Mutating a minibinder against a Rufibacter STAS/SEC14 domain-containing protein

The surface we are looking at belongs to a STAS/SEC14 domain-containing protein from Rufibacter. It is formed by two helical stretches and their adjoining loops. One stretch offers proline and leucines, followed by serine, histidine and arginine, while the other offers threonines and cysteines with charged residues to either side. A 90-residue minibinder covers this surface with its first two helices and a loop.

Here is the target: MKQDTILLQHTALYEITLHTLDQILKLNWVKPPSTADYRSGTLLFLDMIRQYNIKKIMSDNTHRGYPSPLELLWLSHRIIPVLCQTEVQQLAVVVPQDPNHARTLECCLMTSEVCYELQFFYTAADALDWLRKTPSHFNGKAVA

And here is the starting binder: SRKDRVRILLAELDNATNPFLKAVFVLHLLLVFSKVLGLDFDFDAISIDEDEISDDYVDVYQYNEDDGSEKKYTYSIEDVKEKFRKFLKQ

Predicted starting complex, target first:
Amino acid sequence: MKQDTILLQHTALYEITLHTLDQILKLNWVKPPSTADYRSGTLLFLDMIRQYNIKKIMSDNTHRGYPSPLELLWLSHRIIPVLCQTEVQQLAVVVPQDPNHARTLECCLMTSEVCYELQFFYTAADALDWLRKTPSHFNGKAVA
Amino acid sequence: SRKDRVRILLAELDNATNPFLKAVFVLHLLLVFSKVLGLDFDFDAISIDEDEISDDYVDVYQYNEDDGSEKKYTYSIEDVKEKFRKFLKQ
């Protein structure tokens, strides 16, 4: 049994893990962050995407809590479009457990301008399956 | 398309059950249409009072770095809905 993950960053609020064989970078929010911690963790994730030339990413929001309106706006306005200036081809979003949070996040991101494949999942396992099965030039249906 | 994005956001604003959700969707509608609406917002320099979000309107504050002033813009949620409903009918 081969270890295929490396913990690149670990704080009380989030983890950044590299799945080495698949070259998938995962951001997992383990507790609700403050706005400042949310922004700094998200920006570190973006820096690591660039540093490791990552094409496949996951944001796990199961335990992220409810983002503020300004946090959602910043994500939609700044972060989601900037990923188009990276090598990212797929973003898998694991939605929050709370259905209202999940719907809000989904709607905000679906209305952003994206140039990569963006899909939403209820579990990290399903998100990983999608990231592993989809080639970098996926031309079909990317529905979980 | 811009109309598809507006349609989704407007539907969510219509269904929003609390002031927090209304603010989220109003802000995203403003973002989608900033140029068309004549909004000279720097979306990196705006704020809202997240502790006092109204059920009827969204107050947006913009800080002016040049003179240290702050402008307040008030968006009636019903006016926002009506404006974008008209846009969808064009």
């Amino acid at each position: 049994m081969k270890q295929d993950t490396i913990l690149l960053q670990h704080t009380a609020l989030y983890e950044i893990t590299l799945h080495t064989l698949d070259q998938i970078l995962k951001l997992n929010w383990v507790k609700p962050p403050s706005t400042a911690d949310y922004r700094s963790g998200t920006l570190l994730f973006l820096d690591m995407i660039r540093q490791y030339n990552i094409k496949k990413i996951m944001s796990d929001n199961t335990h992220r809590g409810y983002p503020s309106p300004l946090e959602l706006l910043w994500l939609s306005h700044r972060i989601i479009p900037v990923l188009c200036q990276t090598e990212v081809q797929q973003l898998a979003v694991v939605v929050p457990q709370d259905p209202n949070h999940a719907r809000t996040l989904e709607c905000c991101l679906m209305t952003s301008e994206v140039c990569y494949e963006l899909q939403f999942f209820y579990t990290a396992a399903d998100a990983l399956d999608w990231l592993r099965k989809t080639p970098s030039h996926f031309n079909g249906k990317a529905v979980a | 398309s811009r109309k598809d994005r507006v349609r989704i956001l407007l539907a969510e604003l219509d269904n929003a059950t609390n002031p927090f959700l209304k603010a989220v969707f109003v802000l995203h509608l403003l973002l989608v249409f900033s140029k068309v609406l004549g909004l000279d917002f720097d979306f990196d320099a705006i704020s809202i009072d997240e502790d006092e979000i109204s059920d009827d309107y969204v107050d947006v504050y913009q800080y002016n770095e040049d003179d240290g002033s702050e402008k307040k813009y008030t968006y009636s949620i019903e006016d926002v809905k009506e404006k974008f409903r008209k846009f969808l009918k064009q």

Every structure and every effect on binding that follows is computed, and none is measured at the bench. Each variant mutates the running best, which at first is the starting binder, and is compared with it.

We begin with F20D, in the binder's second helix, where the phenylalanine rests against target Y66, S68 and P69. Predicted affinity is lower. The aspartate keeps only Y66, and although binder R5 gains a hydrogen bond to the backbone of target T111, losing the ring's broad contact probably costs more in this setting.

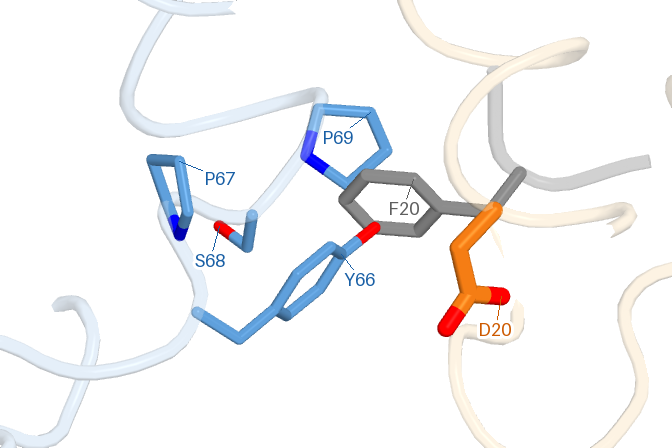
F20D beside target Y66, S68 and P69, with the old side chain in gray, the new one in orange and target residues in blue. The close-ups each come from a single predicted structure, whose polar contacts are dashed; the discussion ignores those that don't recur across predictions.

Next is I48E, at a loop isoleucine that lies against target P69 and L70. This variant has much lower predicted affinity. It cannot be placed on the target with confidence, so its contacts are unknown, but a charge would plausibly be unwelcome against those nonpolar side chains.

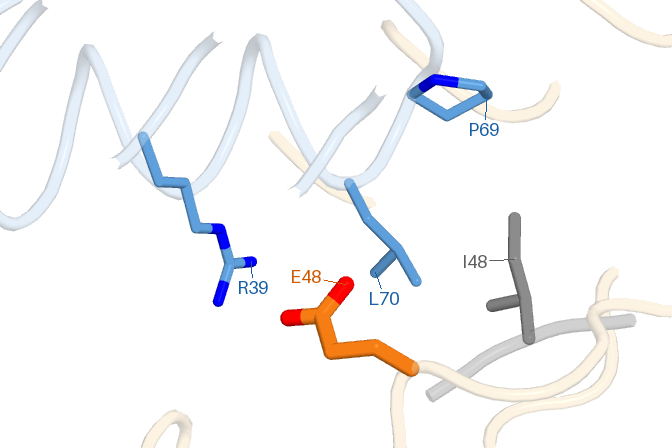
I48E laid onto the earlier design's pose, with target R39, P69 and L70.

A45N changes a loop alanine that has no consistent contact with the target. Predicted affinity comes out higher, and A45N enters the running best. The asparagine makes no lasting contact either, so the interface does not explain the gain.

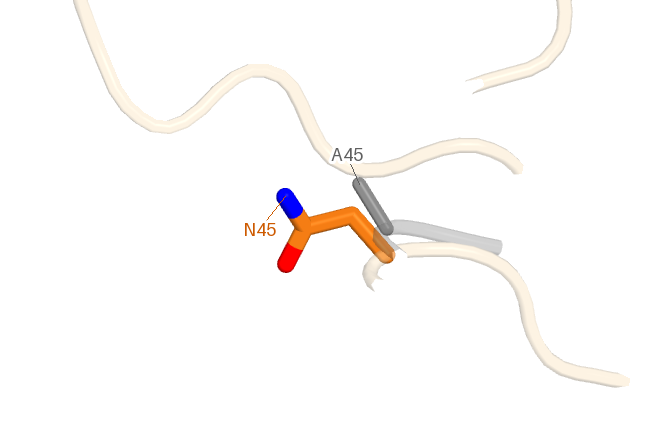
A45N, with no target residue near enough to draw.

V32I enlarges a valine in the second helix that only grazes target T111. The result is lower predicted affinity. The isoleucine finds no stable contact, binder V24 gains target T104, and binder I46 loses target L73. Perhaps the extra bulk shifts the packing around it.

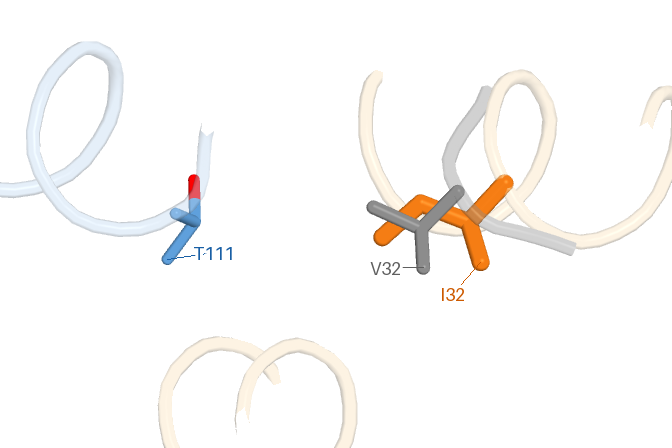
V32I with target T111.

Back in the loop, I46Q replaces an isoleucine that leans on target L73. Predicted affinity is far lower. The glutamine merely brushes target L70. Some contacts appear elsewhere, but binder H28 loses target L72 and its hydrogen bond to S76, and binder D44 loses its salt bridge to target R78. A polar residue here seems to unsettle the wider interface.

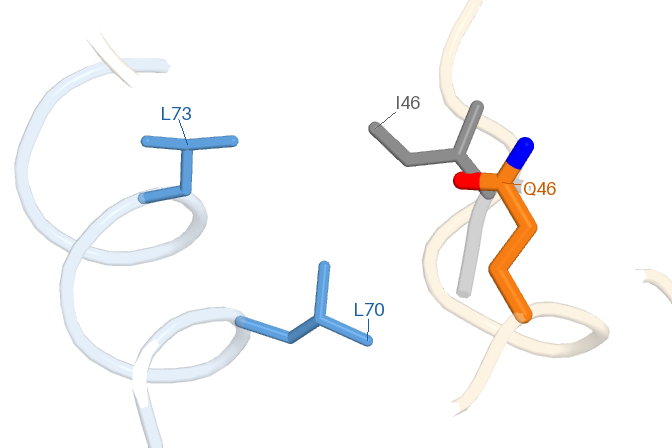
I46Q with target L70 and L73.

Now take L21Q, in the second helix, where the leucine sits against target T104. Here predicted affinity is higher, so L21Q joins A45N in the running best. The glutamine lightly touches target N100 and T104, while binder V24 now reaches T104. An amide may suit this polar edge better than a hydrocarbon does.

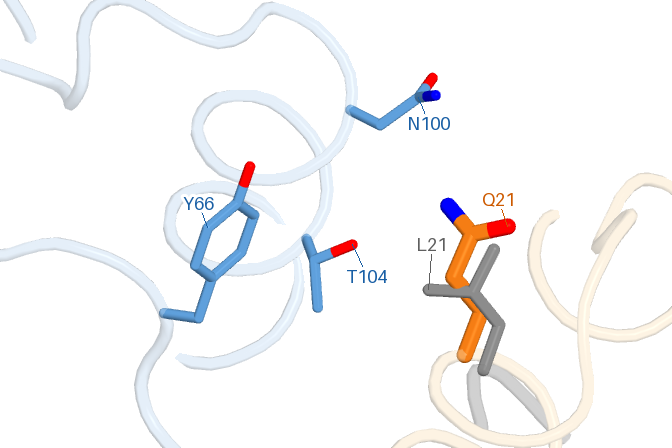
L21Q with target Y66, N100 and T104.

I46H puts a histidine in place of the loop isoleucine that contacts target L73. Predicted affinity ends up much lower. The ring only skims target L70. Binder F20 and F43 pick up contacts, but binder L27 loses target P69, and binder H28 again loses target L72 and the bond to S76. The resemblance to glutamine suggests that this position needs a nonpolar side chain.

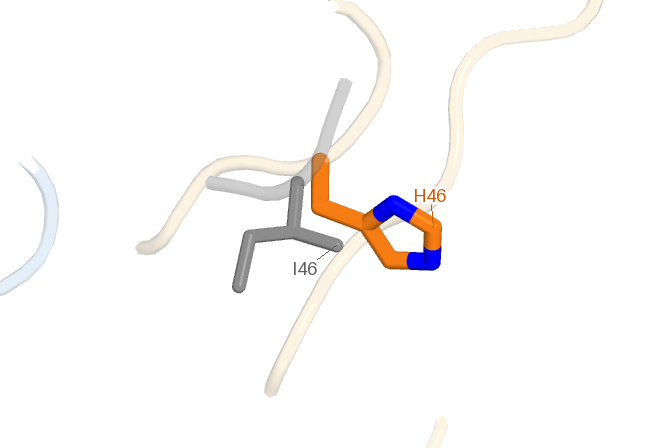
I46H with the old binder laid onto the new pose, and no target residue near enough to draw.

Q21S/V32N changes two lightly engaged residues of the second helix, the glutamine near target N100 and T104 and the valine near target T111. Together they give lower predicted affinity. The serine hydrogen-bonds to target T104 and the asparagine to target H77. Binder H28 trades target L72 and its bond to S76 for bonds to T111 and the C108 backbone, and binder L27 loses target P69. The new bonds apparently do not repay the rearrangement, though we cannot blame either mutation alone.

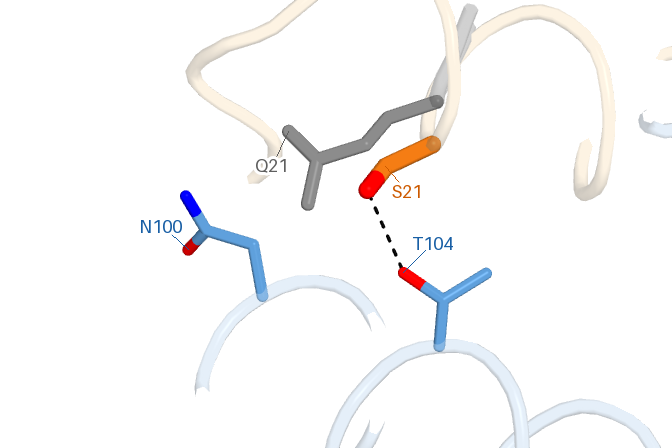
Q21S with target N100 and T104.

F25Q removes a ring in the second helix that covers target T104 and C107. Predicted affinity is lower by a wide margin. The glutamine hardly reaches C107, and despite some gains elsewhere, binder R5, A23 and V24 lose their packing against target T111, P69 and L72, respectively. The ring probably supplies a broad face that a flexible amide cannot.

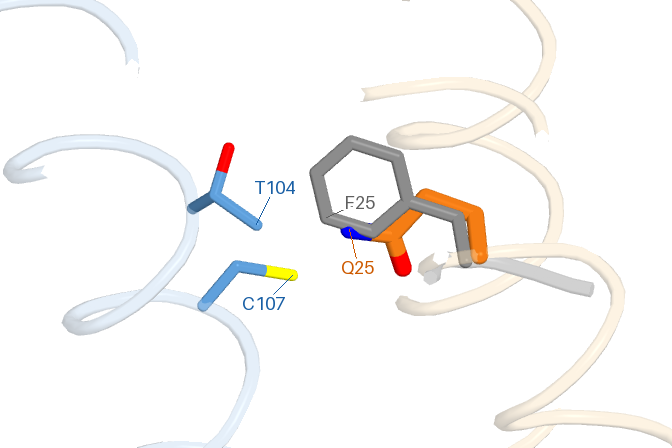
F25Q with target T104 and C107.

Consider F20D/V24T, both in the second helix. In the running best, the phenylalanine meets target P67, S68 and P69, and the valine meets target P69, L72 and T104. The pair has higher predicted affinity, and both mutations are carried forward. The aspartate touches target Y66, while the threonine keeps P69 and L72. These reduced contacts do not explain the gain. F20D alone was unfavorable in the starting binder, so context seems to matter, but V24T is untested alone, and A45N and L21Q are now present too.

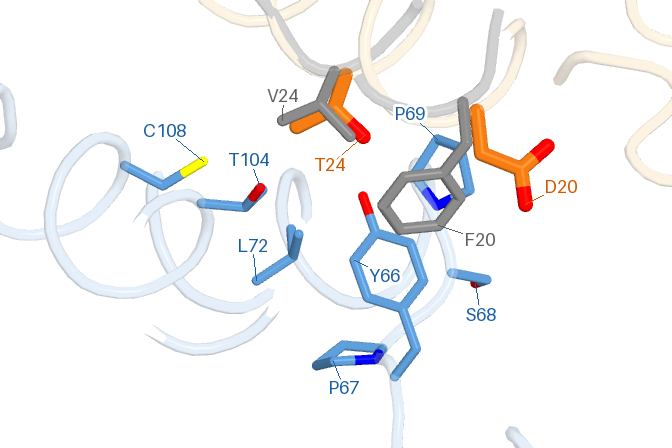
F20D/V24T with target Y66, P67, S68, P69, L72 and T104.

F43L shrinks a loop phenylalanine lying across target L73 and H77. We get lower predicted affinity. Leucine retains both partners, yet binder H28 and L31 stop packing against target S76, and binder D44 loses a hydrogen bond to target H77. The larger ring may help hold its neighbors in place.

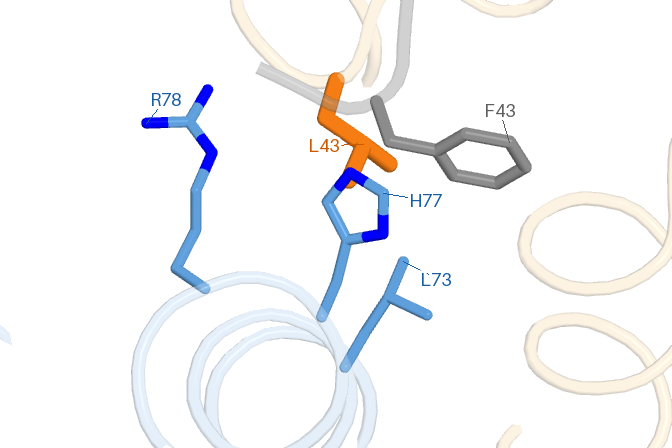
F43L with target L73, H77 and R78.

H28F/F43L combines that loop mutation with a change in the second helix, where the histidine nestles among target L72, L73, S76 and C108 and hydrogen-bonds to S76. This time predicted affinity is far lower. The new phenylalanine has the same neighbors but cannot form the bond, and the leucine keeps only target H77. Binder A23, L27 and L31 also shed contacts. Since F43L alone costs less, the histidine's polar ring probably matters.

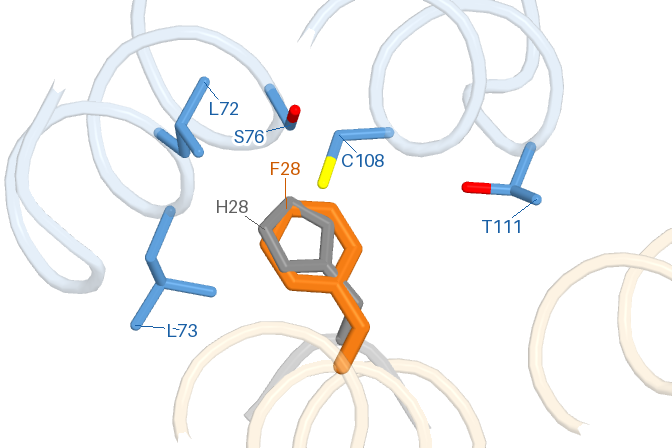
H28F with target L72, L73, S76 and C108.

F25Y adds a hydroxyl to the ring over target T104 and C107. Predicted affinity is about the same, and the running best keeps phenylalanine. Tyrosine preserves the packing and adds a hydrogen bond to T104, which may only make up for the bonds to water that it gives up.

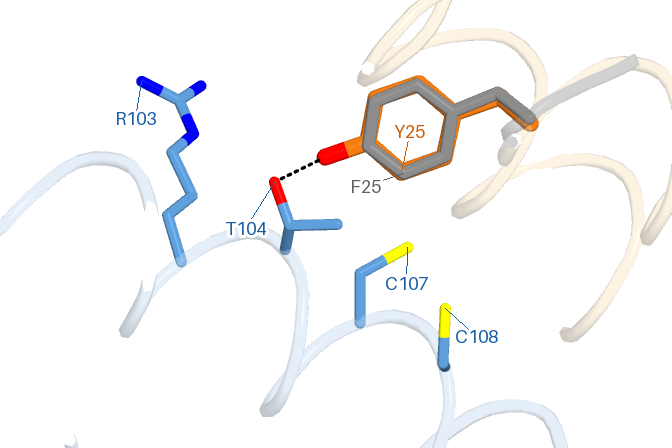
F25Y with target R103, T104, C107 and C108.

F25Y/F43L changes both the ring on target T104 and C107 and the ring on target L73 and H77. For this combination, predicted affinity is lower. The tyrosine again bonds to T104, but binder H28 loses its packing with target S76, and binder D44 its bond to H77. Judging from the single mutations, F43L is the likely cause.

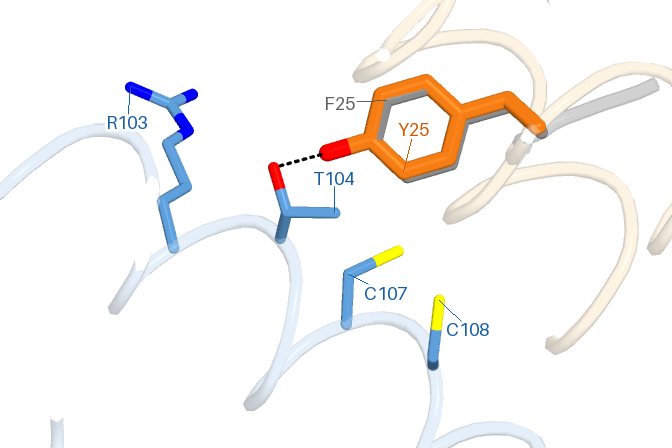
The F25Y mutation of F25Y/F43L, with target R103, T104, C107 and C108.

In F25Y/E65P, the change over target T104 and C107 comes with a proline at a loop glutamate that has no regular target contact. Predicted affinity is essentially unchanged, and neither mutation is kept. The tyrosine behaves as before, and the proline stays out of the interface, which may be why it is tolerated.

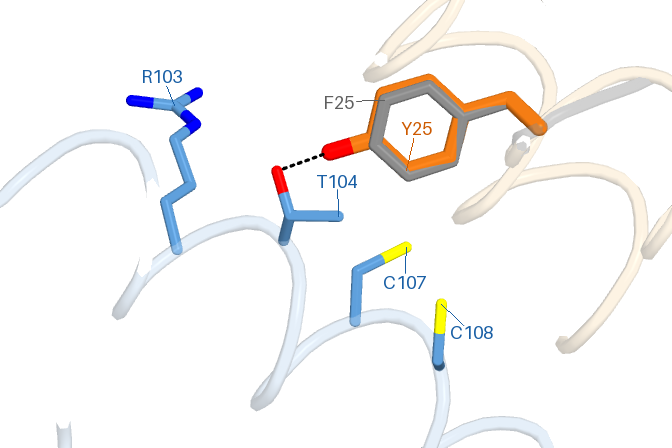
The F25Y mutation of F25Y/E65P, with target R103, T104, C107 and C108.

R5Y takes us to the first helix, where the arginine lies along target T111 and forms a salt bridge with E113. Lower predicted affinity follows. Tyrosine keeps T111 but has no charge to offer, and binder F25 loses target C107. The missing salt bridge is a reasonable explanation.

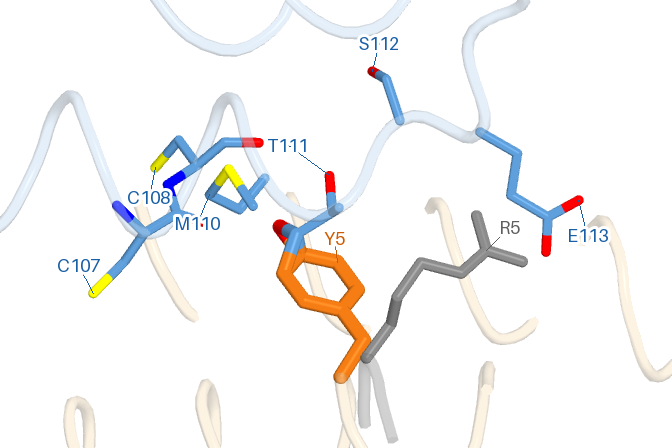
R5Y with target C107, T111 and E113.

R2E/I46L reverses the charge of a first-helix arginine paired with target E113 and reshapes the loop isoleucine on target L73. Predicted affinity holds roughly level, so the running best stands. The glutamate has no settled contact, and the leucine only grazes target L70 and L73. Unless the two effects offset each other, this salt bridge looks dispensable, and nonpolar character at binder position 46 may count for more than close contact.

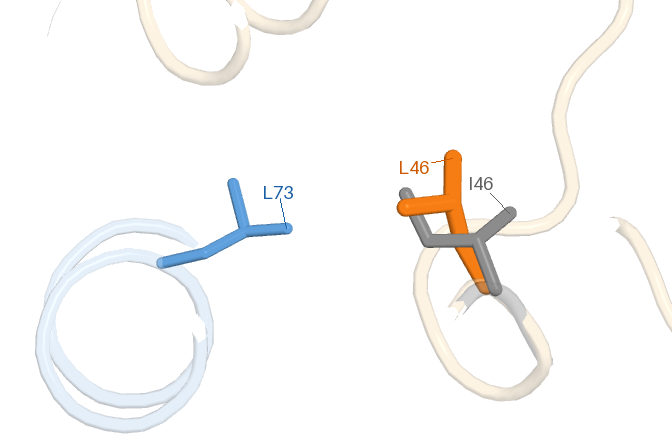
I46L with target L73.

L9P/F25V alters a first-helix leucine touching target T111, along with the ring on target T104 and C107. Predicted affinity is much lower. The proline contacts C107 and T111, and the valine reaches only C107. New contacts form elsewhere, but binder H28 loses packing with target S76, and binder E50 its bond to the backbone of target L70. Proline may distort the helix and valine may be too small, but we cannot separate their effects.

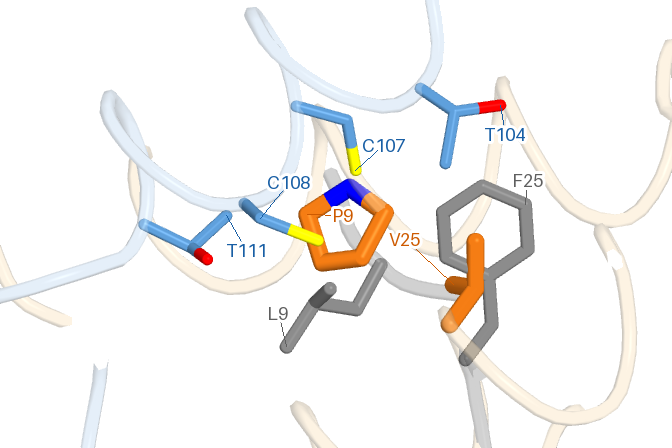
L9P/F25V with target T104, C107, C108 and T111.

L9M puts a longer side chain in place of that same leucine on target T111. Its predicted affinity is lower. Methionine keeps T111 and adds target C107, so the contacts do not account for the loss, though ordering a more flexible side chain could carry a cost.

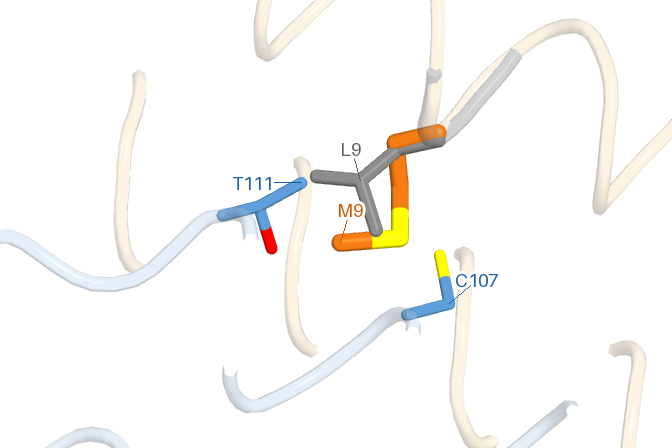
L9M with target C107 and T111.

The best design overall is therefore F20D/L21Q/V24T/A45N, with a confidently modelled interface and much higher predicted affinity than the starting binder.

Its sequence is: SRKDRVRILLAELDNATNPDQKATFVLHLLLVFSKVLGLDFDFDNISIDEDEISDDYVDVYQYNEDDGSEKKYTYSIEDVKEKFRKFLKQ

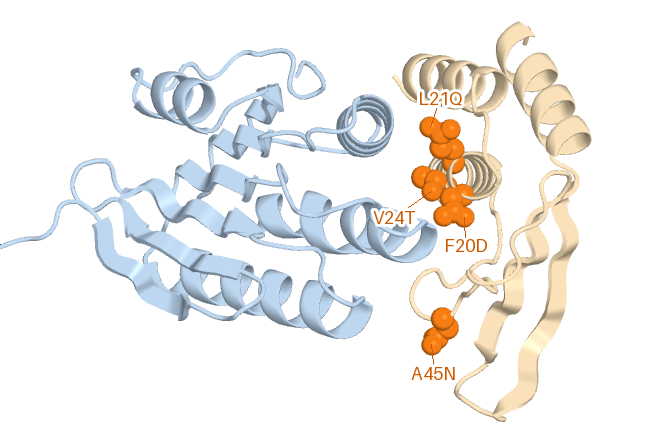
The whole final complex, with the target in pale blue, the binder in pale orange and the side chains that differ from the start as orange spheres.

So what does this target want from a binder? Along target P69, L70 and L73, the predictions favor nonpolar residues in the binder's loop: isoleucine at 48, isoleucine or perhaps leucine at 46, and phenylalanine over leucine at 43. In the second helix they favor an aromatic ring at 25, covering target T104 and C107, and a histidine at 28 that can both pack and hydrogen-bond to target S76. In the first helix they favor arginine at 5, opposite target E113, and leucine at 9, against target T111.

The predictions also favor polar residues at certain binder positions: glutamine at 21, asparagine at 45, and aspartate at 20 together with threonine at 24. They argue against polar replacements at binder positions 46 and 48, removing the ring at 25, and enlarging the valine at 32. An extra hydrogen bond or contact is not enough to raise predicted affinity, particularly when the packing around binder H28 is disturbed along the way.